Interviewer: The starting design is a 121-residue nanobody against an AA1-like domain-containing protein from leotiomyceta.

The target sequence is: MQFTTALMATLMAGTSLATINFGKARYDSGNVDVAIWIDGENACTYVYQGHNNPCDFNGGKFQAQNGFKYTVKDCGNSAFHLENADGSFNSFAHFNPYNNAGSGCANSQGRYHVDQEWSFY

The nanobody sequence is: QVQLVESGGGLVQAGGSLRLSCAASGFTFSDNDMHWYRQAPGKEREWVAAISSSGDATHYADSVKGRFTISRDNAKNTVYLQMNSLKPEDTAVYYCNVKELLRYGYVPEYWGQGTQVTVSS

This is the structural model for those sequences.
Amino acid sequence: MQFTTALMATLMAGTSLATINFGKARYDSGNVDVAIWIDGENACTYVYQGHNNPCDFNGGKFQAQNGFKYTVKDCGNSAFHLENADGSFNSFAHFNPYNNAGSGCANSQGRYHVDQEWSFY
Amino acid sequence: QVQLVESGGGLVQAGGSLRLSCAASGFTFSDNDMHWYRQAPGKEREWVAAISSSGDATHYADSVKGRFTISRDNAKNTVYLQMNSLKPEDTAVYYCNVKELLRYGYVPEYWGQGTQVTVSS
């Protein structure tokens, strides 16, 4: 049983929701991943959401670093938003660019950095 | 301080209409999405509708789609909920809500005091 899952559920139920950030992990090789991470967590540990349209990868569904599941919807238009696991509305996306939100990152695929593009809050 | 003040609630017969208003102050209204929630006696608070900061995008709970319309007037710092074809199950206290990005990693959430809507059969 994971402590983080129970603690995160309690925090989300009683206080401000965590901001979810969205952007690109750009590898030195030239590969680019769509990256999703919880604001305040290490962007280098991003959740992979495909290479192109995040709404097309896994039907837009992902599991965030806190263990909660979400769905991105309406990618590419002004209604771009996040849904909770139960299908209820969570938040609209806000254009919130920030280069090198994660820098000096490395994994088995190589070196990379993470640029932020949008935040859901 | 952030303040949200709901008004326009009351007693109405089934099939009737009401228009709720939420007057906002203490933050940059035009930069923030606005939400309506409701809470019926003995039930959990449930999300009803959301409108983006510009007013370009709206989203509704399935239970109110086609009957309720959220709108905003950024010049008056006011969000509205037009409720048509009201049903007894719409009886609840209605709250407006905002999550405001104050700085990286800090998105406090604010609630109004609520306005009672009672739909008689």
């Amino acid at each position: 049983m994971q402590f983080t899952t129970a603690l995160m559920a309690t925090l989300m139920a009683g206080t401000s929701l965590a901001t979810i950030n969205f952007g690109k992990a750009r590898y030195d090789s030239g590969n680019v991943d769509v990256a999703i991470w919880i604001d305040g967590e290490n962007a280098c540990t991003y959740v992979y959401q495909g290479h192109n349209n995040p709404c097309d990868f896994n039907g837009g569904k992902f599991q965030a670093q806190n263990g909660f599941k979400y769905t991105v919807k309406d990618c590419g238009n002004s209604a771009f938003h996040l849904e909770n696991a139960d299908g209820s509305f969570n938040s609209f996306a806000h254009f919130n660019p920030y280069n090198n939100a994660g820098s000096g990152c490395a994994n088995s695929q190589g070196r990379y950095h993470v640029d932020q593009e949008w935040s859901f809050y | 301080q952030v303040q949200l003040v709901e008004s326009g609630g009351g007693l109405v017969q089934a099939g009737g209409s009401l228009r709720l208003s939420c007057a906002a102050s203490g933050f940059t209204f035009s930069d923030n999405d606005m939400h309506w929630y409701r809470q019926a006696p003995g039930k959990e608070r449930e999300w009803v509708a959301a409108i983006s900061s510009s007013g370009d995008a709206t989203h509704y709970a399935d239970s109110v789609k086609g009957r309720f319309t959220i709108s905003r007037d950024n010049a008056k710092n006011t969000v509205y909920l037009q409720m048509n074809s009201l049903k007894p199950e719409d009886t609840a206290v209605y709250y407006c809500n905002v999550k405001e990005l104050l700085r990286y990693g800090y998105v406090p959430e604010y609630w109004g005091q609520g306005t009672q809507v009672t739909v008689s059969s």

How does it sit?

Designer: Numbering the nanobody sequentially, its Asp33 in CDR1 hydrogen-bonds to target His94 and lies against Phe92, both on strands. Binder Ser52 and Ala57 in CDR2 also meet Phe92, while His35, Trp47, Ala50 and His59 gather around the target's loop residue Phe89. In CDR3, Leu101 and Val107 rest on target Tyr121. However plausible, all structures and binding effects here are computed, not measured.

Interviewer: Is it correct to say that Tyr104Arg outperforms the starting design?

Designer: Yes, by a wide predicted margin, and it becomes the running best. This CDR3 tyrosine only grazes target Asn21 and Asp39. In a shifted pose, arginine lies against target Tyr98 and hydrogen-bonds to it, probably helped by its long reach and donor-rich tip.

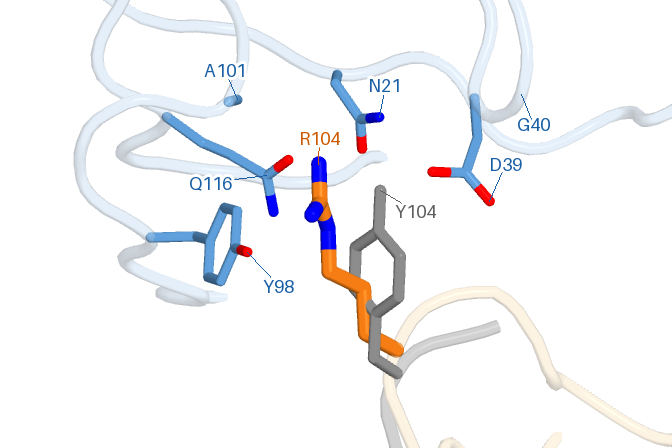
Tyr104Arg near target Asn21, Asp39 and Tyr98, with the old side chain gray, the new one orange and target residues blue. These views use one predicted model apiece and draw its polar contacts as dashes; the description keeps to bonds found in a majority of the models.

Interviewer: Could you help me understand how Ala57Ile affects recognition of the target?

Designer: Predicted recognition looks essentially the same, so alanine stays. The pose moves, but either side chain touches target Ala79 and Phe92. The extra hydrocarbon finds no new partner.

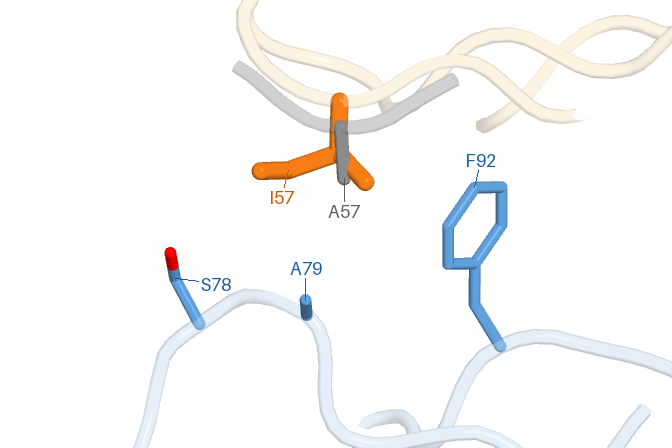
Ala57Ile with target Ser78, Ala79 and Phe92.

Interviewer: Does Val107Gly with Glu109Pro show enhanced affinity over the running best?

Designer: No, predicted affinity is greatly diminished. Both CDR3 positions lose their contacts: valine's with target Tyr121, and glutamate's faint ones with Ala9 and Ala13. The pose shifts, and binder Lys99 trades Tyr121 for target Leu17. Uncovering Tyr121 may be costly, but the mutations' effects cannot be separated.

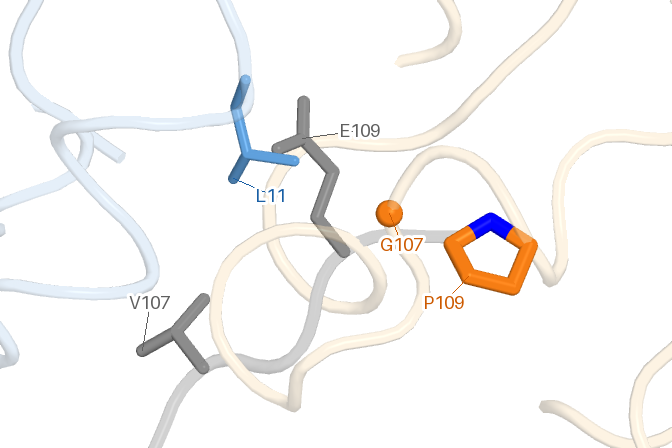
Val107Gly and Glu109Pro near target Leu11, with the old binder laid onto the new pose.

Interviewer: Would Arg104Phe outperform the running best?

Designer: No, it is predicted to underperform badly. No reliable pose emerges, so its contacts are unknown. Phenylalanine cannot make arginine's hydrogen bond to target Tyr98, which suggests that a ring is a poor substitute here.

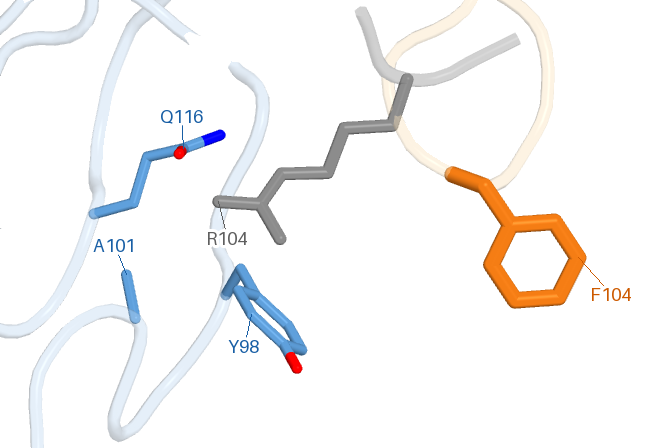
Arg104Phe with target Tyr98, Ala101 and Gln116.

Interviewer: I wonder what Ser52Asn does to recognition.

Designer: Recognition improves in the model, making this the running best. Asparagine keeps serine's contact with target Phe92 and adds a hydrogen bond to the backbone of target Ser78. As the pose adjusts, binder Asp56 also bonds to Ser78. The longer amide seems to help fasten CDR2 to that loop.

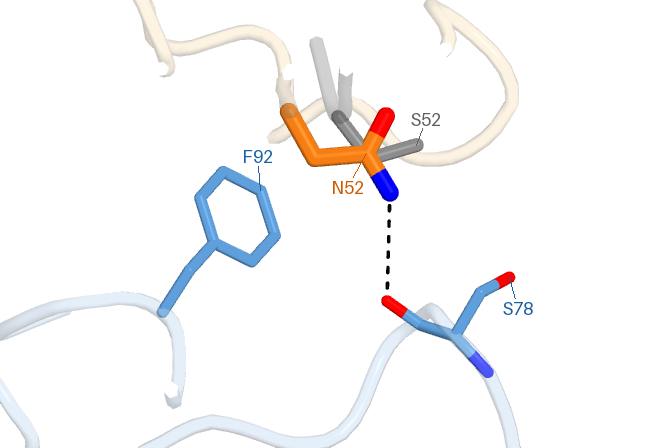
Ser52Asn with target Ser78 and Phe92.

Interviewer: Does Lys99Pro enhance affinity?

Designer: No, expected affinity falls sharply. This CDR3 lysine rests against target Ser16 and Tyr121, whereas the proline design has no dependable pose. Proline removes the long side chain and restricts the backbone, and either could matter.

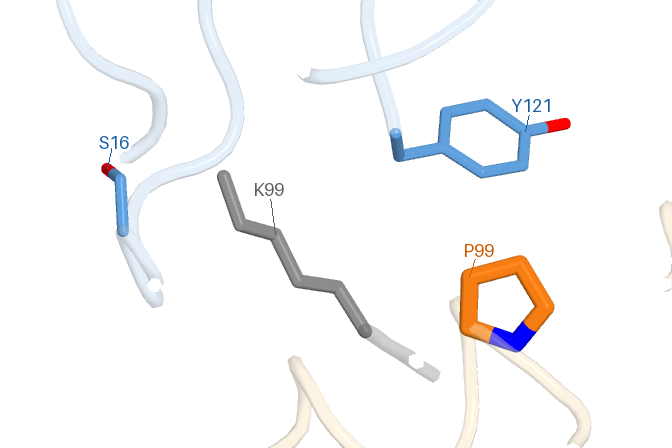
Lys99Pro with target Ser16 and Tyr121.

Interviewer: Is it fair to say Arg103Ser outperforms the running best?

Designer: No, predicted performance is on par, and arginine stays. The pose shifts, but neither residue holds a lasting target contact, so this CDR3 side chain appears to contribute little.

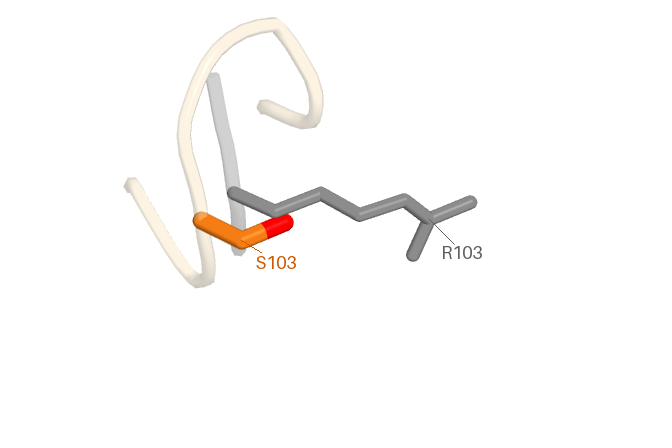
Arg103Ser, with no target residue close enough to be drawn.

Interviewer: How does Leu101Arg together with Arg103Gly affect recognition?

Designer: Predicted recognition suffers greatly. Arginine at 101 still meets target Tyr121, as leucine does, and position 103 remains out of contact. However, the pose moves and binder Lys99 loses Tyr121. A new positive charge near that lysine or glycine's flexibility could be responsible.

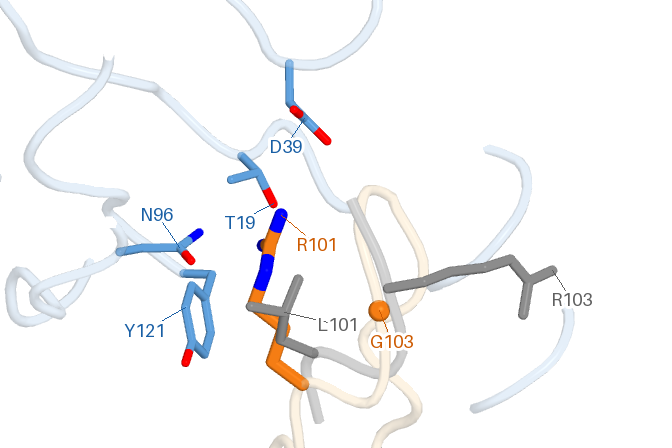
Leu101Arg and Arg103Gly with target Thr19, Asp39, Asn96 and Tyr121.

Interviewer: Does Pro108Val show enhanced affinity?

Designer: No, computed affinity is comparable, so proline stays. Proline has no stable contact, and valine, in a shifted pose, merely brushes target Ala13 and Gly14, apparently too lightly to matter.

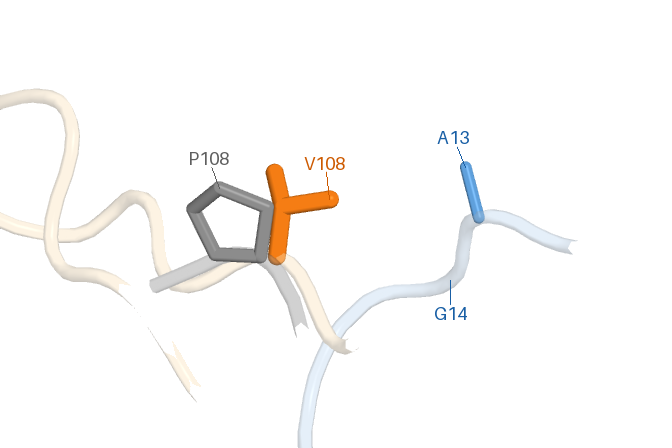
Pro108Val with target Ala13 and Gly14.

Interviewer: Does Leu101Ile outperform the running best?

Designer: No, it falls far behind in the predictions. Isoleucine still touches target Tyr121, and binder Arg104 gains a hydrogen bond to target Gln116. But binder Lys99 loses Tyr121, and Asn52 loses its bond to the target's Ser78 backbone. Branching closer to the main chain may disturb the fit well beyond this position.

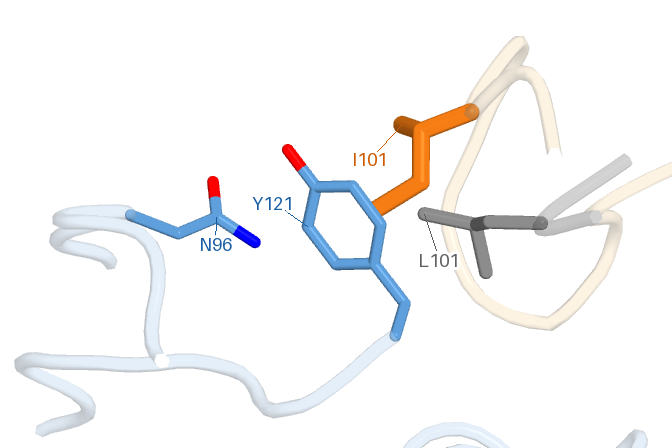
Leu101Ile with target Asn96 and Tyr121.

Interviewer: Can you explain the effect of Lys99Ala on recognition?

Designer: Modelled recognition suffers. Alanine gives up target Ser16 and only skims Tyr121. Since proline also fares poorly, lysine's reach probably matters, with its hydrocarbon stem able to lie along an aromatic ring.

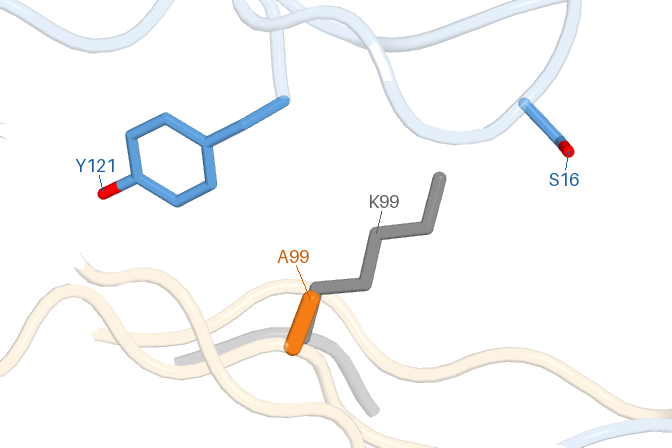
Lys99Ala with target Ser16 and Tyr121.

Interviewer: Is affinity enhanced with Asp56Pro?

Designer: No, it is predicted to diminish. The CDR2 aspartate hydrogen-bonds to target Ser78, while proline has no polar side chain and keeps no contact. Losing that bond is a likely cause.

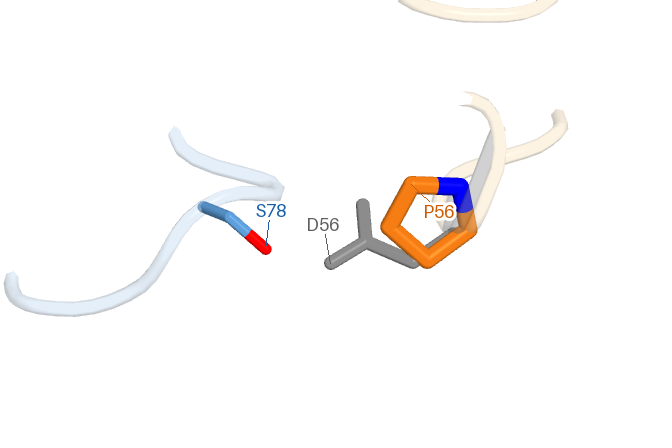
Asp56Pro with target Ser78.

Interviewer: Is it correct to say that Leu101Phe outperforms the running best?

Designer: No, it underperforms in the model. Phenylalanine keeps target Tyr121 and adds Asn96, and binder His35 settles against target Phe89. These gains do not explain the decline, though every replacement so far is consistent with leucine's shape suiting this spot.

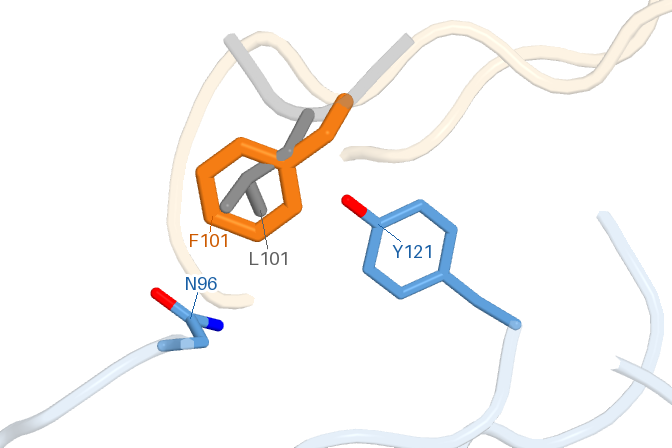
Leu101Phe with target Asn96 and Tyr121.

Interviewer: What happens to recognition with Asp56Ser and Arg104Tyr together?

Designer: It is predicted to suffer severely. The pose shifts, serine scarcely reaches target Ser78, and tyrosine lies against target Tyr98 without arginine's hydrogen bond. Both positions lose a polar link, so the blame cannot be divided, although the earlier comparison at 104 also favors arginine over tyrosine.

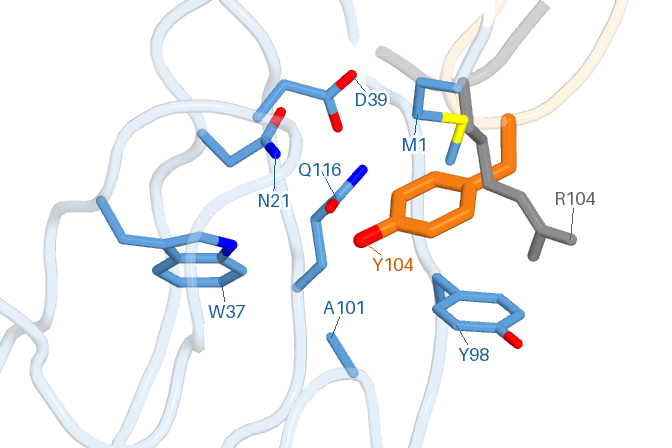
Arg104Tyr with surrounding target residues including Asp39, Tyr98 and Gln116.

Interviewer: Does Glu100Ile show enhanced affinity over the running best?

Designer: Yes, predicted affinity is enhanced, and this becomes the running best. Neither residue steadily touches the target, so contacts do not explain it. The pose shifts, and replacing a charge with a branched hydrophobic side chain might alter how CDR3 sits.

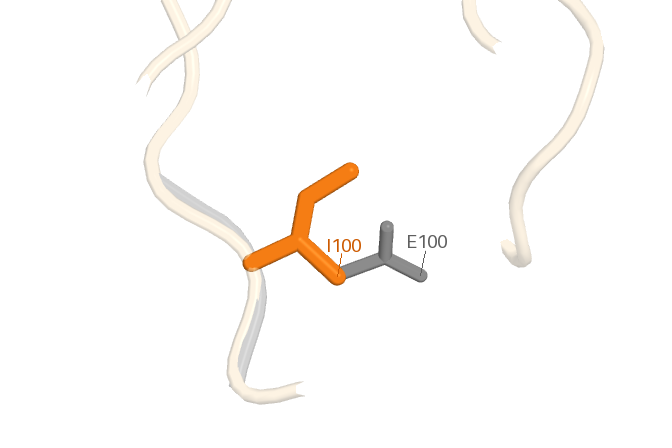
Glu100Ile, with the old binder laid onto the new pose and no target residue close enough to be drawn.

Interviewer: Would you say Tyr106Asn outperforms the running best?

Designer: No, the two are on par in the predictions, and tyrosine stays. Despite a change in pose, neither side chain engages the target consistently, so the ring seems dispensable for binding.

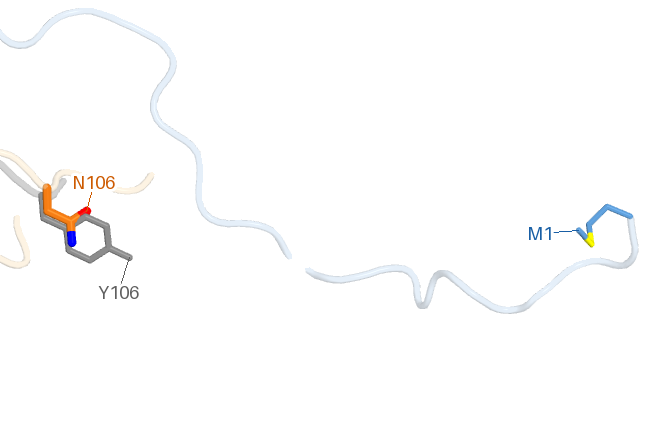
Tyr106Asn with target Met1.

Interviewer: I wonder how Ser54Gly with Gly105His affects recognition.

Designer: Predicted recognition improves, and both mutations enter the running best. Position 54 in CDR2 has no regular contact before or after. In CDR3, glycine only grazes target Asp39, whereas histidine, in a shifted pose, rests against it and forms a hydrogen bond. That is a plausible source of the gain, but neither mutation appears alone.

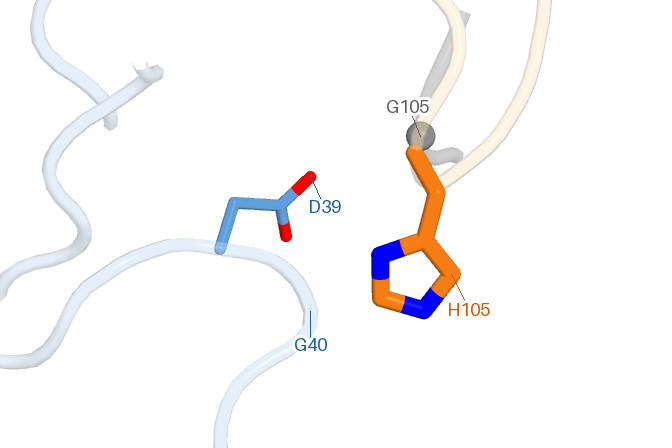
Gly105His with target Asp39 and Gly40.

Interviewer: Does His35Ile with His105Lys enhance affinity?

Designer: No, expected affinity is much diminished. The pose moves, and CDR1 position 35 loses its light touch on target Phe89. Lysine forms a salt bridge with target Asp39 in place of histidine's hydrogen bond and close fit. Either mutation could be at fault, but pairing opposite charges is not enough to rescue this design.

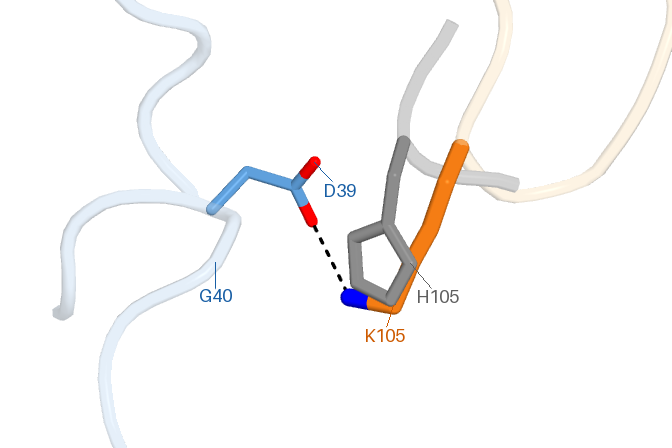
His105Lys with target Asp39 and Gly40.

Interviewer: Which design is best overall?

Designer: The one carrying Ser52Asn, Ser54Gly, Glu100Ile, Tyr104Arg and Gly105His. It is predicted to bind far better than the start, with a confidently modelled interface.

Its sequence is: QVQLVESGGGLVQAGGSLRLSCAASGFTFSDNDMHWYRQAPGKEREWVAAINSGGDATHYADSVKGRFTISRDNAKNTVYLQMNSLKPEDTAVYYCNVKILLRRHYVPEYWGQGTQVTVSS

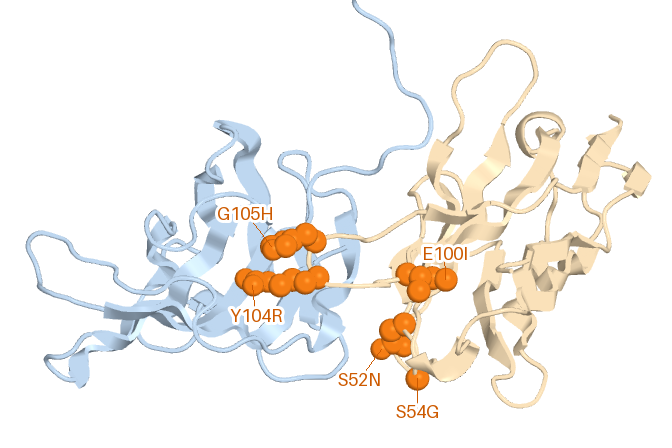
The final complex, with the target pale blue, the binder pale orange and side chains that differ from the start as orange spheres.

Interviewer: What does this target want from a binder?

Designer: The predictions favor covering its exposed aromatic residues and hydrogen-bonding to its loops. Binder Trp47, Ala50 and His59 cover target Phe89, while Asp33, Asn52, Ala57 and His59 surround Phe92, with Asp33 also bonding to His94. Most of these positions are never varied, so their ideal side chains remain open. Target Tyr121 is best served by binder Lys99, Leu101 and Val107: a long chain, leucine's particular shape and, less certainly, a small hydrophobic group.

For the polar links, the predictions favor an amide at binder 52 and a carboxylate at 56 for target Ser78, arginine at 104 for Tyr98, and probably histidine at 105 for Asp39. Isoleucine at 100 helps without direct contact, while 103, 106 and 108 tolerate the single mutations tried.

They argue against shortening Lys99, replacing Leu101 even with its isomer, and putting proline at 56 or 99 or an aromatic ring at 104. An added contact is no guarantee of better predicted binding, especially when existing ones are lost.